# Editing an antibody against a chagasin domain protein

A protein surface that mixes carboxylates with small hydrophobic patches poses an awkward chemical problem. A binder has to cover the nonpolar parts while compensating any charged group that it strips of water. The site in this study, on a proteinase inhibitor I42 chagasin domain-containing protein from Rhodobacterales, was such a surface: an acidic loop lay next to strands bearing valines, a glutamate and an arginine.

The binder was an antibody Fv, edited one position at a time, with each trial compared against the best design so far, the current lead. All structures and binding effects here, however believable, were predicted rather than measured.

Target sequence: MSGYFLKDPNSELELSVDWRSGYLKQGERVSDDLGWSVRPVEDAPGELRVVSQECGAASSKATFEGGLPGQIYMVSSRISTTMGRDLERTLMFRVTERKLP

Starting antibody: VH: EVQLQESGPSLVKPSQTLSLTCSVTGDSITSRSWSWIRKFPGNKLEYMGYIRLKGKTQYHPSLKSRISITRDTSKNQHYLQLSSVTTEDTATYYCANYGLDYWGEGTLVTVSA VL: DIVLTQSPATLSVTPGDSVSLSCRASQSVATNLHWYQQKSHESPRLLIKYAKTLVSGIPSRFSGSGSGTDFTLSINSVETEDFGMYFCQQALKPLHTFGGGTKLEIK

Structure prediction before any mutation:
């Protein structure tokens, strides 16, 4: 449990995936960025959104804005590779709660 | 409640710079990202670009050389500037939040000689 | 760039009819697709988020379905206030893009 990232509701959080570590084979590179998905999704003010993303030959980055206080989000990067594979990595973070008096 | 209102000229001559203001009430403009969208005659929508809560911008590739989105946090306003306009830039311009949950009323800008 | 193709371009119906509007993406957007309504002389209004989630305050006669590349907006028993333009928008990759729209008009 004590390994996931923390995000304040009113800040940005940048997350990165390094595809070389246990995902890409020798000589394999990212071919296409298939995007980042967010779970859960809700119709609520201040919900989490992807506001920027970029992808290199072996890495993916995204910047997240918002998020409901106390909510745990799972965000997944998906790519296709030069060997015709689709790869996915899911990261998890918790949006901070208001402290109780 | 978040409210947005566009203001600026309704008529601009070709080659000039179109400048619009979006005034935001009910939220701080530094709490989220803000967008500009336009609707052409013929009902086509174009997402022009946005400014992030930290001030970085991203623009539509076809506009990248002509567009600037800026803000003044003390006035709680953000701005659109589009340089070197042509008649093809005639559209209704909207400001909105990044997620497009809240839209301004829109302002028609006509570019004509 | 993700291209969204909406069909039909125009849909003429009588109030009380049930209709479906199509949006197809040039590549998968998973469930990151939103639907907007724009009536004459109004700003666009968000109806459906993430393919299927009805926005608070939107009538339950609206619903969305689909994932990946094929999406549908359904209106069960169209009312006179429903006539206008309908747009889909992908929200997977910045910059987000819109479909060309479907005009829902009275027959």
């Amino acid at each position: 449990m004590s390994g996931y990232f923390l995000k304040d509701p009113n800040s940005e959080l940048e997350l990165s995936v390094d595809w070389r570590s246990g995902y890409l084979k020798q000589g394999e590179r990212v071919s296409d960025d298939l995007g980042w998905s967010v779970r859960p999704v809700e119709d609520a003010p201040g919900e989490l959104r992807v506001v920027s993303q970029e992808c290199g030959a072996a890495s993916s980055k995204a910047t997240f804005e918002g998020g409901l206080p106390g909510q745990i989000y799972m965000v997944s990067s998906r790519i296709s590779t030069t060997m015709g594979r689709d790869l996915e990595r899911t990261l998890m973070f918790r949006v901070t709660e208001r402290k109780l008096p | 409640e978040v409210q947005l209102q566009e203001s600026g000229p309704s008529l601009v001559k070709p080659s000039q710079t179109l400048s619009l203001t979006c005034s935001v009430t009910g939220d701080s403009i530094t709490s989220r990202s803000w967008s500009w969208i336009r609707k052409f005659p013929g009902n086509k929508l174009e997402y022009m670009g946005y400014i992030r809560l930290k001030g970085k911008t991203q623009y539509h590739p076809s506009l990248k050389s002509r567009i600037s989105i800026t803000r003044d946090t003390s006035k709680n306003q953000h701005y659109l500037q589009l340089s070197s306009v042509t008649t093809e830039d005639t559209a209704t311009y909207y400001c909105a939040n990044y997620g497009l949950d809240y839209w301004g009323e829109g302002t028609l800008v006509t570019v004509s000689a | 760039d993700i291209v969204l193709t909406q069909s039909p371009a125009t849909l003429s119906v009588t109030p009380g009819d049930s209709v479906s509007l199509s949006c197809r993406a040039s590549q998968s957007v998973a469930t990151n697709l939103h639907w907007y309504q724009q009536k004459s002389h109004e700003s666009p209004r968000l109806l459906i988020k993430y393919a299927k989630t009805l926005v608070s305050g939107i009538p339950s006669r609206f619903s969305g379905s689909g994932s990946g590349t094929d999406f549908t907006l359904s209106i069960n028993s169209v009312e006179t206030e429903d006539f206008g333009m309908y747009f889909c928008q992908q929200a997977l990759k910045p910059l987000h893009t819109f479909g060309g729209g479907t005009k829902l008009e009275i027959k």

Residues are numbered sequentially along each chain, not by an antibody numbering scheme. In the starting model, the heavy chain covered the target's Arg49 to Val51 strand segment and reached its Glu12 and Glu65. The light chain met the target loop carrying Val41, Asp43 and Glu47, while its CDR-L3 lay against target Asp33, Leu34, Gly35 and Gln53.

## Trial 1: heavy-chain Y98R

The heavy-chain edit Y98R, in CDR-H3, was predicted to destabilize the complex severely. Tyr98 had rested against target Arg49, Val50 and Val51 and formed a hydrogen bond to the Val50 backbone. The arginine variant could not be placed reliably on the target, so its contacts were unknown. It plausibly suffered from losing the aromatic ring and bringing a positive charge close to target Arg49. The starting design remained the current lead.

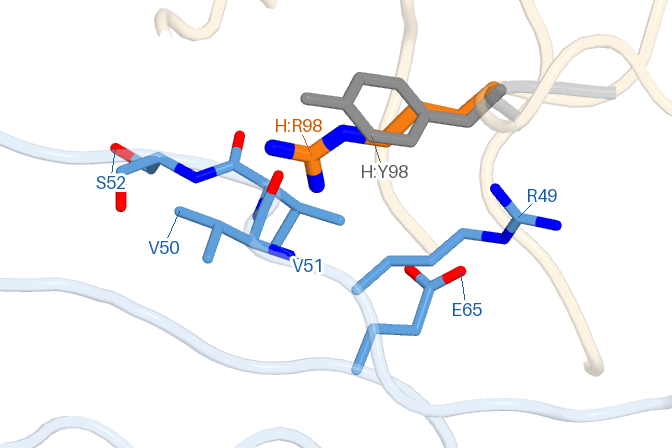
Heavy-chain Y98R laid onto the earlier pose, with the old side chain in gray, the new one in orange and target residues, including Arg49, Val50 and Val51, in blue. Each close-up shows one of several predicted models, with close polar atoms joined by dashes; the discussion ignores those that don't recur across predictions.

## Trial 2: light-chain K49A

With K49A in the light-chain framework, predicted binding was sharply reduced. The lysine had lain against target Asp43 and formed salt bridges with Asp43 and Glu47, although it also sat near the target's positive Arg49. No dependable binding geometry emerged for alanine. Pairing with the acidic loop was apparently worth much more than relief from that repulsion, and the lysine stayed.

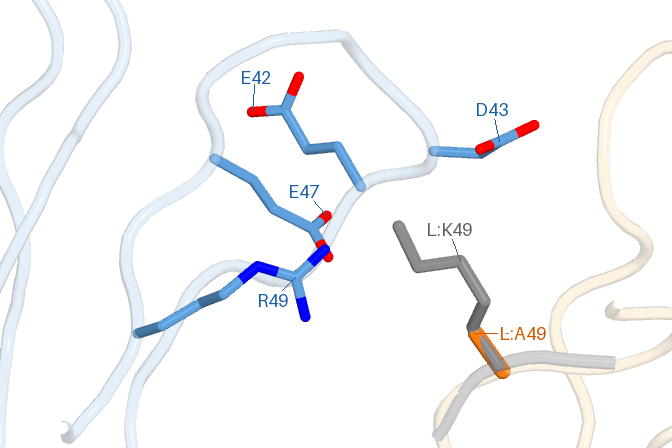
Light-chain K49A superimposed on the earlier pose, with target Glu42, Asp43, Glu47 and Arg49.

## Trial 3: heavy-chain S33D

Heavy-chain S33D, in CDR-H1, ranked far worse than the current lead. Ser33 had used both its backbone and its hydroxyl to hydrogen-bond with target Glu65. The variant's placement was uncertain, but chemistry suggested a cause: an aspartate carboxylate cannot donate a hydrogen bond as the hydroxyl does, and it would repel the glutamate.

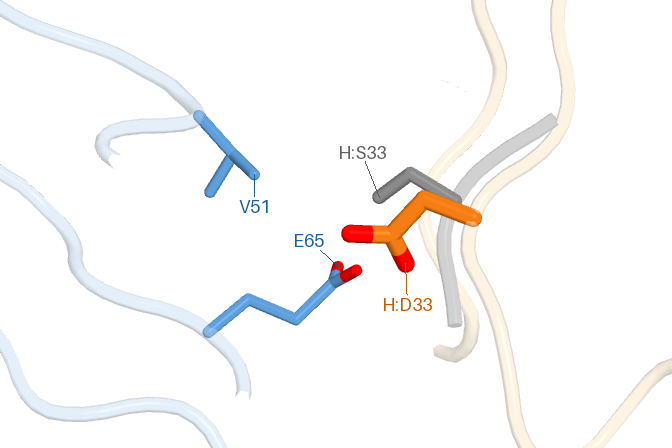
Heavy-chain S33D laid onto the earlier pose, beside target Val51 and Glu65.

## Trial 4: heavy-chain S33N

At the same heavy-chain position, S33N underperformed badly in silico. Asparagine is neutral and could in principle have replaced serine as a donor to target Glu65, yet the variant gave no trustworthy model of the complex. Charge alone therefore could not explain both results. Aspartate and asparagine are each larger than serine, so the position may have required the size and geometry of a small hydroxyl. Ser33 was retained.

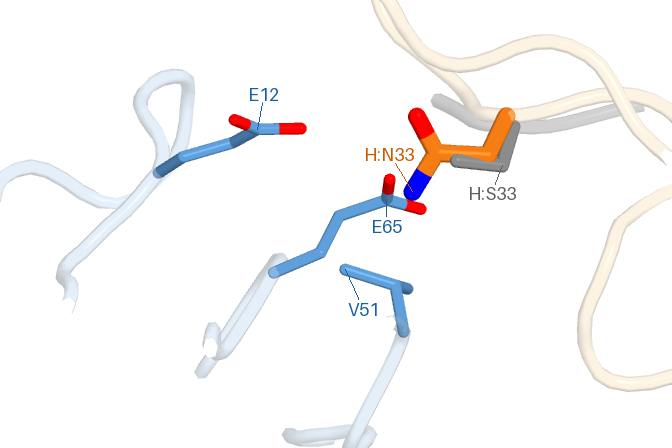
Heavy-chain S33N overlaid on the earlier pose, with target Glu12, Val51 and Glu65.

## Trial 5: heavy-chain Y98F

Predicted binding improved with heavy-chain Y98F. Phenylalanine kept the ring's packing against target Arg49, Val50 and Val51 and gave up the hydrogen bond to the Val50 backbone. A hydroxyl entering an interface has to shed water, and this one may not have repaid that cost. The Y98F design became the current lead.

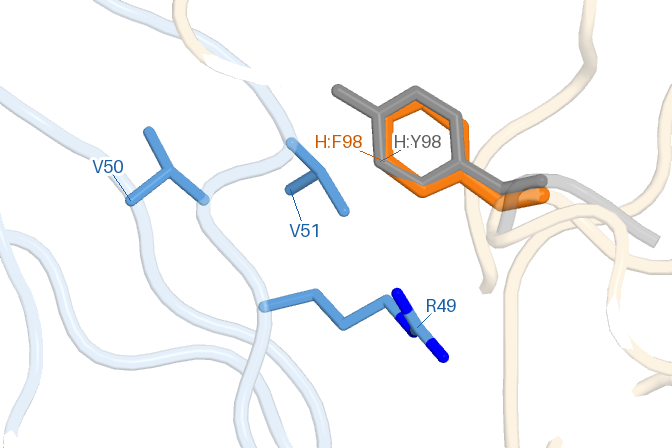
Heavy-chain Y98F with target Arg49, Val50 and Val51.

## Trial 6: light-chain T53I

Light-chain T53I, in CDR-L2, was computed to be favorable. Threonine had made no lasting contact with the target, whereas isoleucine settled against target Val41. Light-chain Lys93 also regained the contact with target Leu34 seen in the starting model. Isoleucine keeps threonine's branched shape but is longer and wholly nonpolar, which probably suited this hydrophobic spot in an acidic loop. The edit was carried forward with heavy-chain Y98F.

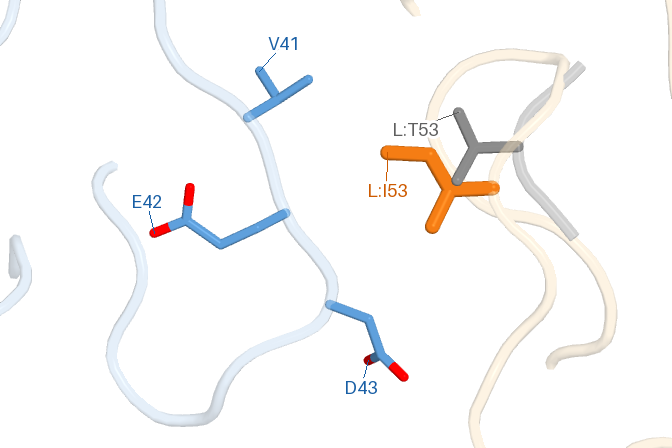
Light-chain T53I with target Val41, Glu42 and Asp43.

## Trial 7: heavy-chain F98H

The heavy-chain edit F98H ranked far worse. Phenylalanine had covered target Arg49, Val50 and Val51, but with histidine the antibody had no well-defined position on the target. Histidine is aromatic too, though smaller and much more polar, which suggested that the ring needed to be hydrophobic as well as flat. The current lead kept Phe98.

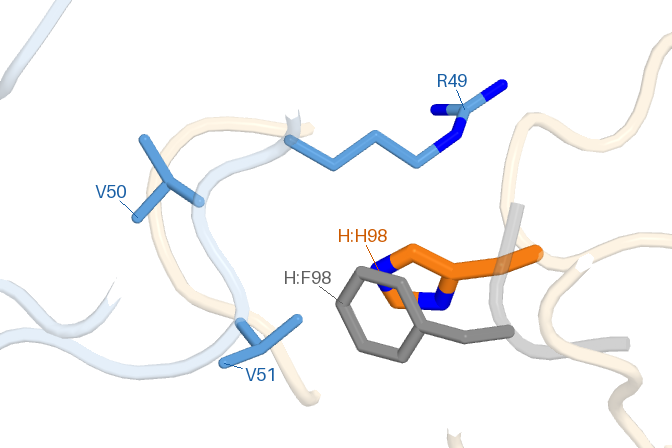
Heavy-chain F98H beside target Arg49, Val50 and Val51.

## Trial 8: light-chain V55H

Light-chain V55H, in CDR-L2, outperformed the current lead in silico. Valine had simply leaned on target Asp43, while histidine kept that packing and added a hydrogen bond to it. Elsewhere, heavy-chain Arg32 gained a hydrogen bond to the backbone of target Pro45, and heavy-chain Tyr102 came to rest on the same proline.

Giving the aspartate a polar partner was a likely source of the gain, though the new proline contacts may have contributed. The edit joined heavy-chain Y98F and light-chain T53I in the current lead.

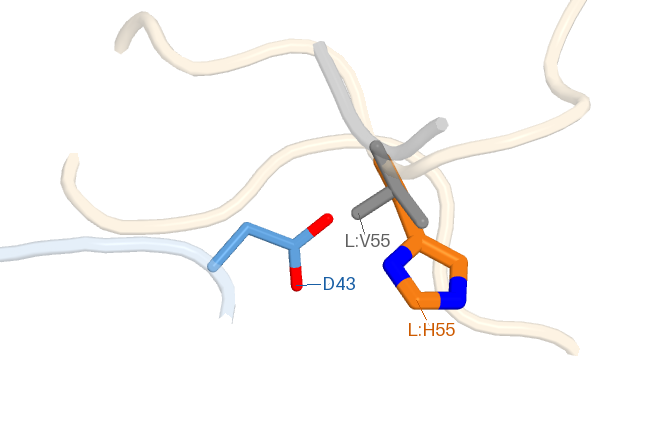
Light-chain V55H with target Asp43.

## Trial 9: heavy-chain Q58E

Predicted binding was essentially unchanged by heavy-chain Q58E, in CDR-H2. Glutamine had only grazed target Val51 and Ser52, and glutamate just brushed Ser52. A side chain so loosely engaged probably stayed well hydrated, leaving the new charge with little effect. The edit was not kept.

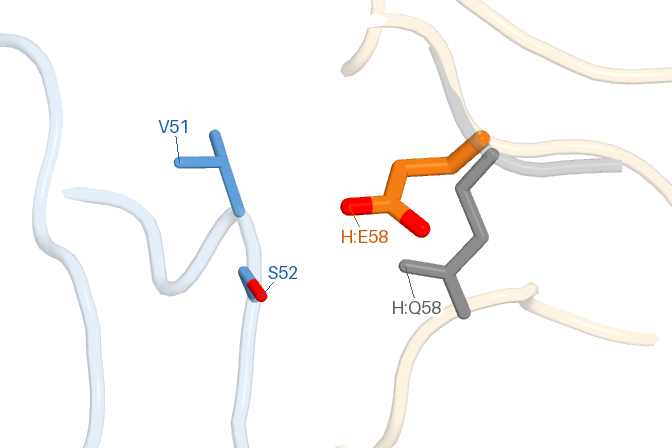
Heavy-chain Q58E with target Val51 and Ser52.

## Trial 10: heavy-chain G99Q

Heavy-chain G99Q, in CDR-H3, ranked about level with the current lead. Glycine had scarcely reached target Arg49, whereas glutamine lay against it and hydrogen-bonded to the backbone of target Pro45. Meanwhile, target Arg49 lost its salt bridge with heavy-chain Asp101 and was no longer close to the like charge of light-chain Lys49. The gains and losses seemed to cancel, and Gly99 stayed.

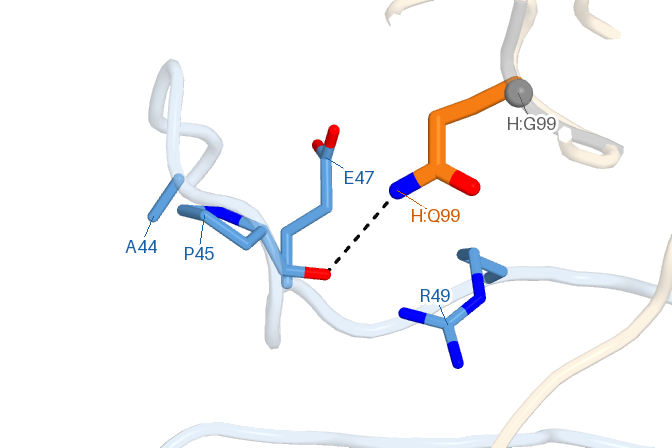
Heavy-chain G99Q with target Ala44, Pro45, Glu47 and Arg49.

## Trial 11: heavy-chain R52A

In CDR-H2, heavy-chain R52A was computed to be highly unfavorable. Arg52 had formed a salt bridge with target Glu12 while packing against target Val51. The alanine variant yielded no reliable complex to inspect. Arginine's long stem and charged tip probably let it serve a nonpolar and an acidic neighbor at once, which a methyl group could not do.

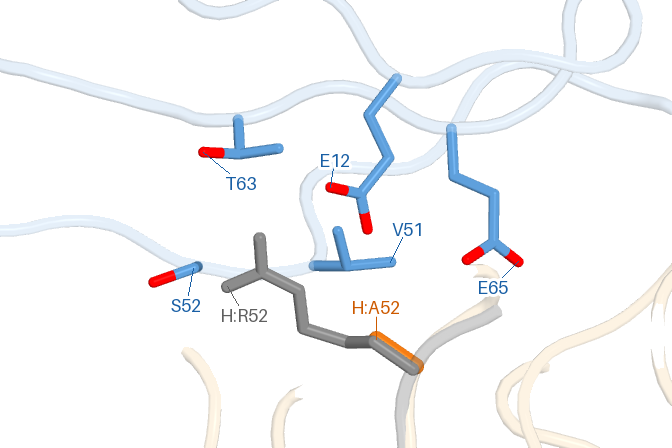
Heavy-chain R52A laid onto the earlier pose, with target residues including Glu12, Val51 and Glu65.

## Trial 12: heavy-chain G99S

Heavy-chain G99S greatly reduced predicted binding and was discarded. Glycine had made only a glancing contact with target Arg49, and the serine variant's binding geometry was unresolved. The contacts did not explain this result. Nor did simple crowding, since the larger glutamine had been tolerated.

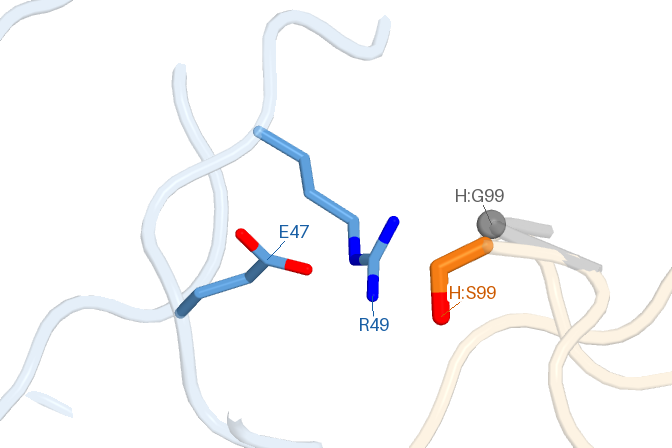
Heavy-chain G99S superimposed on the earlier pose, near target Glu47 and Arg49.

## Trial 13: light-chain H55E

The light-chain edit H55E was predicted to destabilize the complex strongly. Histidine had packed against target Asp43 and hydrogen-bonded to it, but glutamate hardly met it. The backbone hydrogen bond from light-chain Ser56 to that aspartate disappeared, as did the bond from heavy-chain Arg32 to target Pro45. Light-chain Lys49 was no longer near target Arg49, but this evidently did not compensate.

Repulsion between carboxylates would fit the whole series at this position, in which a hydrogen-bond donor ranked above nonpolar valine and an acid fared poorly. His55 stayed.

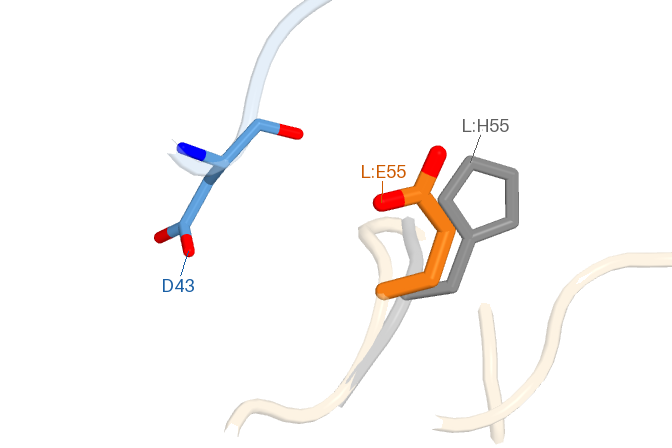
Light-chain H55E beside target Asp43.

## Trial 14: heavy-chain D101G

With heavy-chain D101G, in CDR-H3, the design ranked far worse. Asp101 had formed a salt bridge with target Arg49 while sitting near the like-charged target Glu47. The glycine variant could not be positioned with confidence. Losing the salt bridge and making the loop more flexible may both have mattered. The bridge alone was an uncertain explanation, because heavy-chain G99Q had lost it at no net cost while making other contacts.

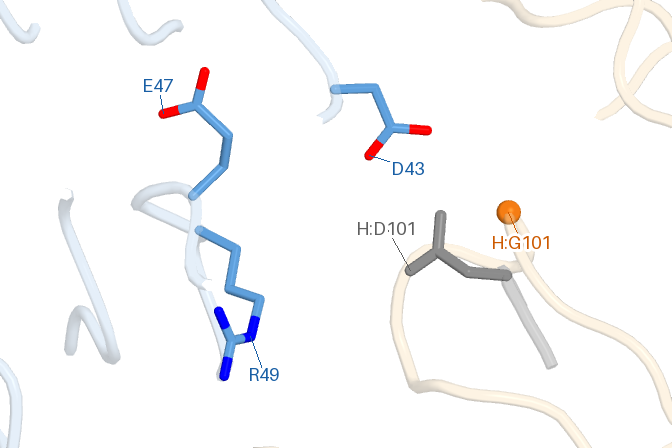
Heavy-chain D101G with target Asp43, Glu47 and Arg49.

## Trial 15: heavy-chain L53I

Heavy-chain L53I, in CDR-H2, left predicted binding about the same. Leucine and isoleucine both rested against target Glu12 and Glu65, suggesting that this contact was insensitive to where the side chain branched. The current lead kept leucine.

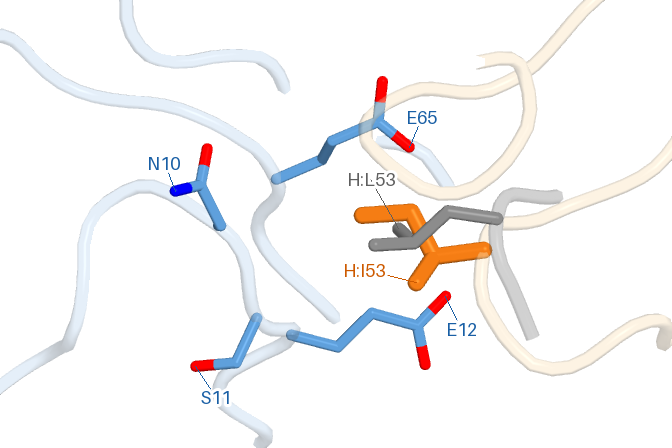
Heavy-chain L53I with target Asn10, Ser11, Glu12 and Glu65.

## Trial 16: light-chain Y50L

Light-chain Y50L, in CDR-L2, underperformed in silico. Tyrosine had lain against target Val41 and Glu47 and hydrogen-bonded to Glu47, whereas leucine kept only the Val41 contact.

The changes spread across the interface. Heavy-chain Arg32 exchanged its hydrogen bond to target Pro45 for bonds to target Asn10 and the Pro9 backbone, and heavy-chain Ser31 also met Asn10. Light-chain Pro94 lost its packing against target Val51, and heavy-chain Asp101 was no longer near target Glu47. The new contacts apparently did not make up for a side chain suited to both valine and glutamate, so Tyr50 stayed.

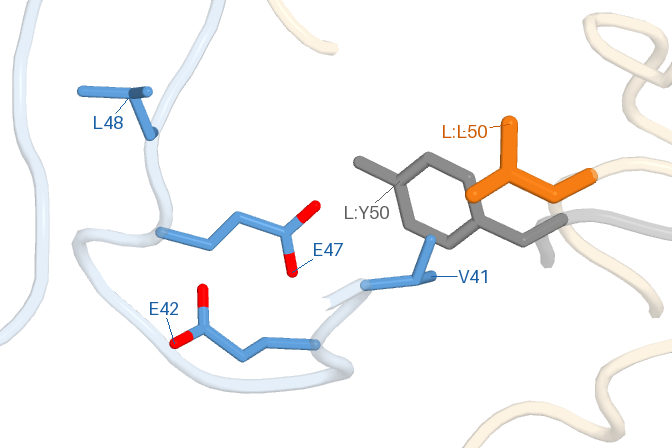
Light-chain Y50L with target Val41, Glu42, Glu47 and Leu48.

## Trial 17: heavy-chain F98E

The heavy-chain edit F98E was computed to be very unfavorable. Glutamate formed a salt bridge with target Arg49 but gave up phenylalanine's packing across Arg49, Val50 and Val51. The salt bridges from heavy-chain Asp101 to target Arg49 and from light-chain Lys49 to target Asp43 were lost, along with the bond from heavy-chain Arg32 to target Pro45. Heavy-chain Arg52 did gain a hydrogen bond to target Ser52.

The new charge pair seemed merely to replace an existing one, at the price of a hydrophobic contact. The edit was dropped.

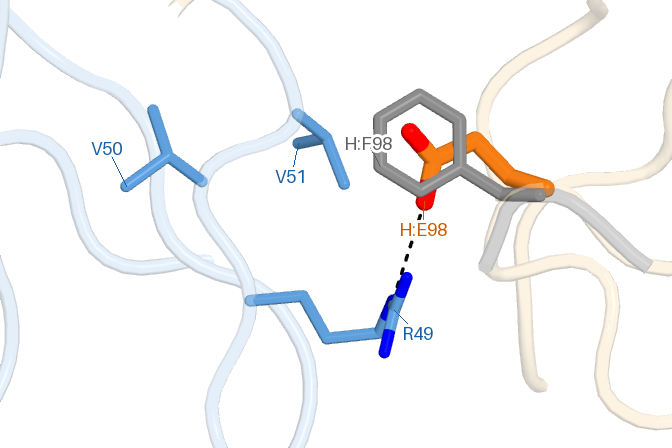
Heavy-chain F98E with target Arg49, Val50 and Val51.

## The final design: heavy-chain Y98F and light-chain T53I/V55H

The best design overall was the one reached in trial 8, combining heavy-chain Y98F with light-chain T53I/V55H. It ranked far better than the starting antibody, and its interface was predicted with confidence.

Final antibody: VH: EVQLQESGPSLVKPSQTLSLTCSVTGDSITSRSWSWIRKFPGNKLEYMGYIRLKGKTQYHPSLKSRISITRDTSKNQHYLQLSSVTTEDTATYYCANFGLDYWGEGTLVTVSA VL: DIVLTQSPATLSVTPGDSVSLSCRASQSVATNLHWYQQKSHESPRLLIKYAKILHSGIPSRFSGSGSGTDFTLSINSVETEDFGMYFCQQALKPLHTFGGGTKLEIK

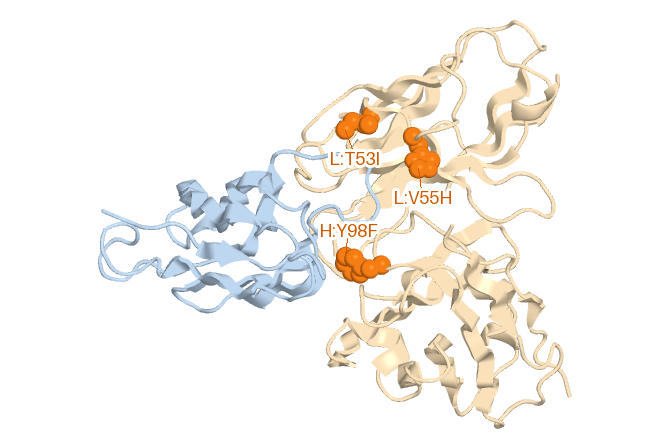
The whole final complex, with the target in pale blue, the antibody in pale orange and the side chains of heavy-chain Y98F and light-chain T53I/V55H as orange spheres.

## What the predictions favored at this site

Over the target's Arg49 to Val51 segment, the predictions favored a hydrophobic aromatic ring at heavy-chain position 98, with phenylalanine ahead of tyrosine. Around it, they favored keeping the small hydroxyl of heavy-chain Ser33 for target Glu65, the long cation of heavy-chain Arg52 for target Glu12, and the acid of heavy-chain Asp101 beside target Arg49.

Along the target's acidic loop, the preferred side chains matched their immediate neighbors. Light-chain Lys49 supplied positive charge, light-chain His55 and Tyr50 offered hydrogen bonds to target Asp43 and Glu47 respectively, and light-chain Ile53 gave target Val41 a nonpolar partner. Heavy-chain positions 53 and 58 each tolerated a similarly sized replacement, while heavy-chain position 99 accepted glutamine but not serine.

The predictions argued against acids facing target Asp43 or Glu65, charged or strongly polar replacements for the ring at heavy-chain position 98, and extra bulk at heavy-chain position 33. They also disfavored trimming away salt-bridging side chains, even those with a like charge nearby.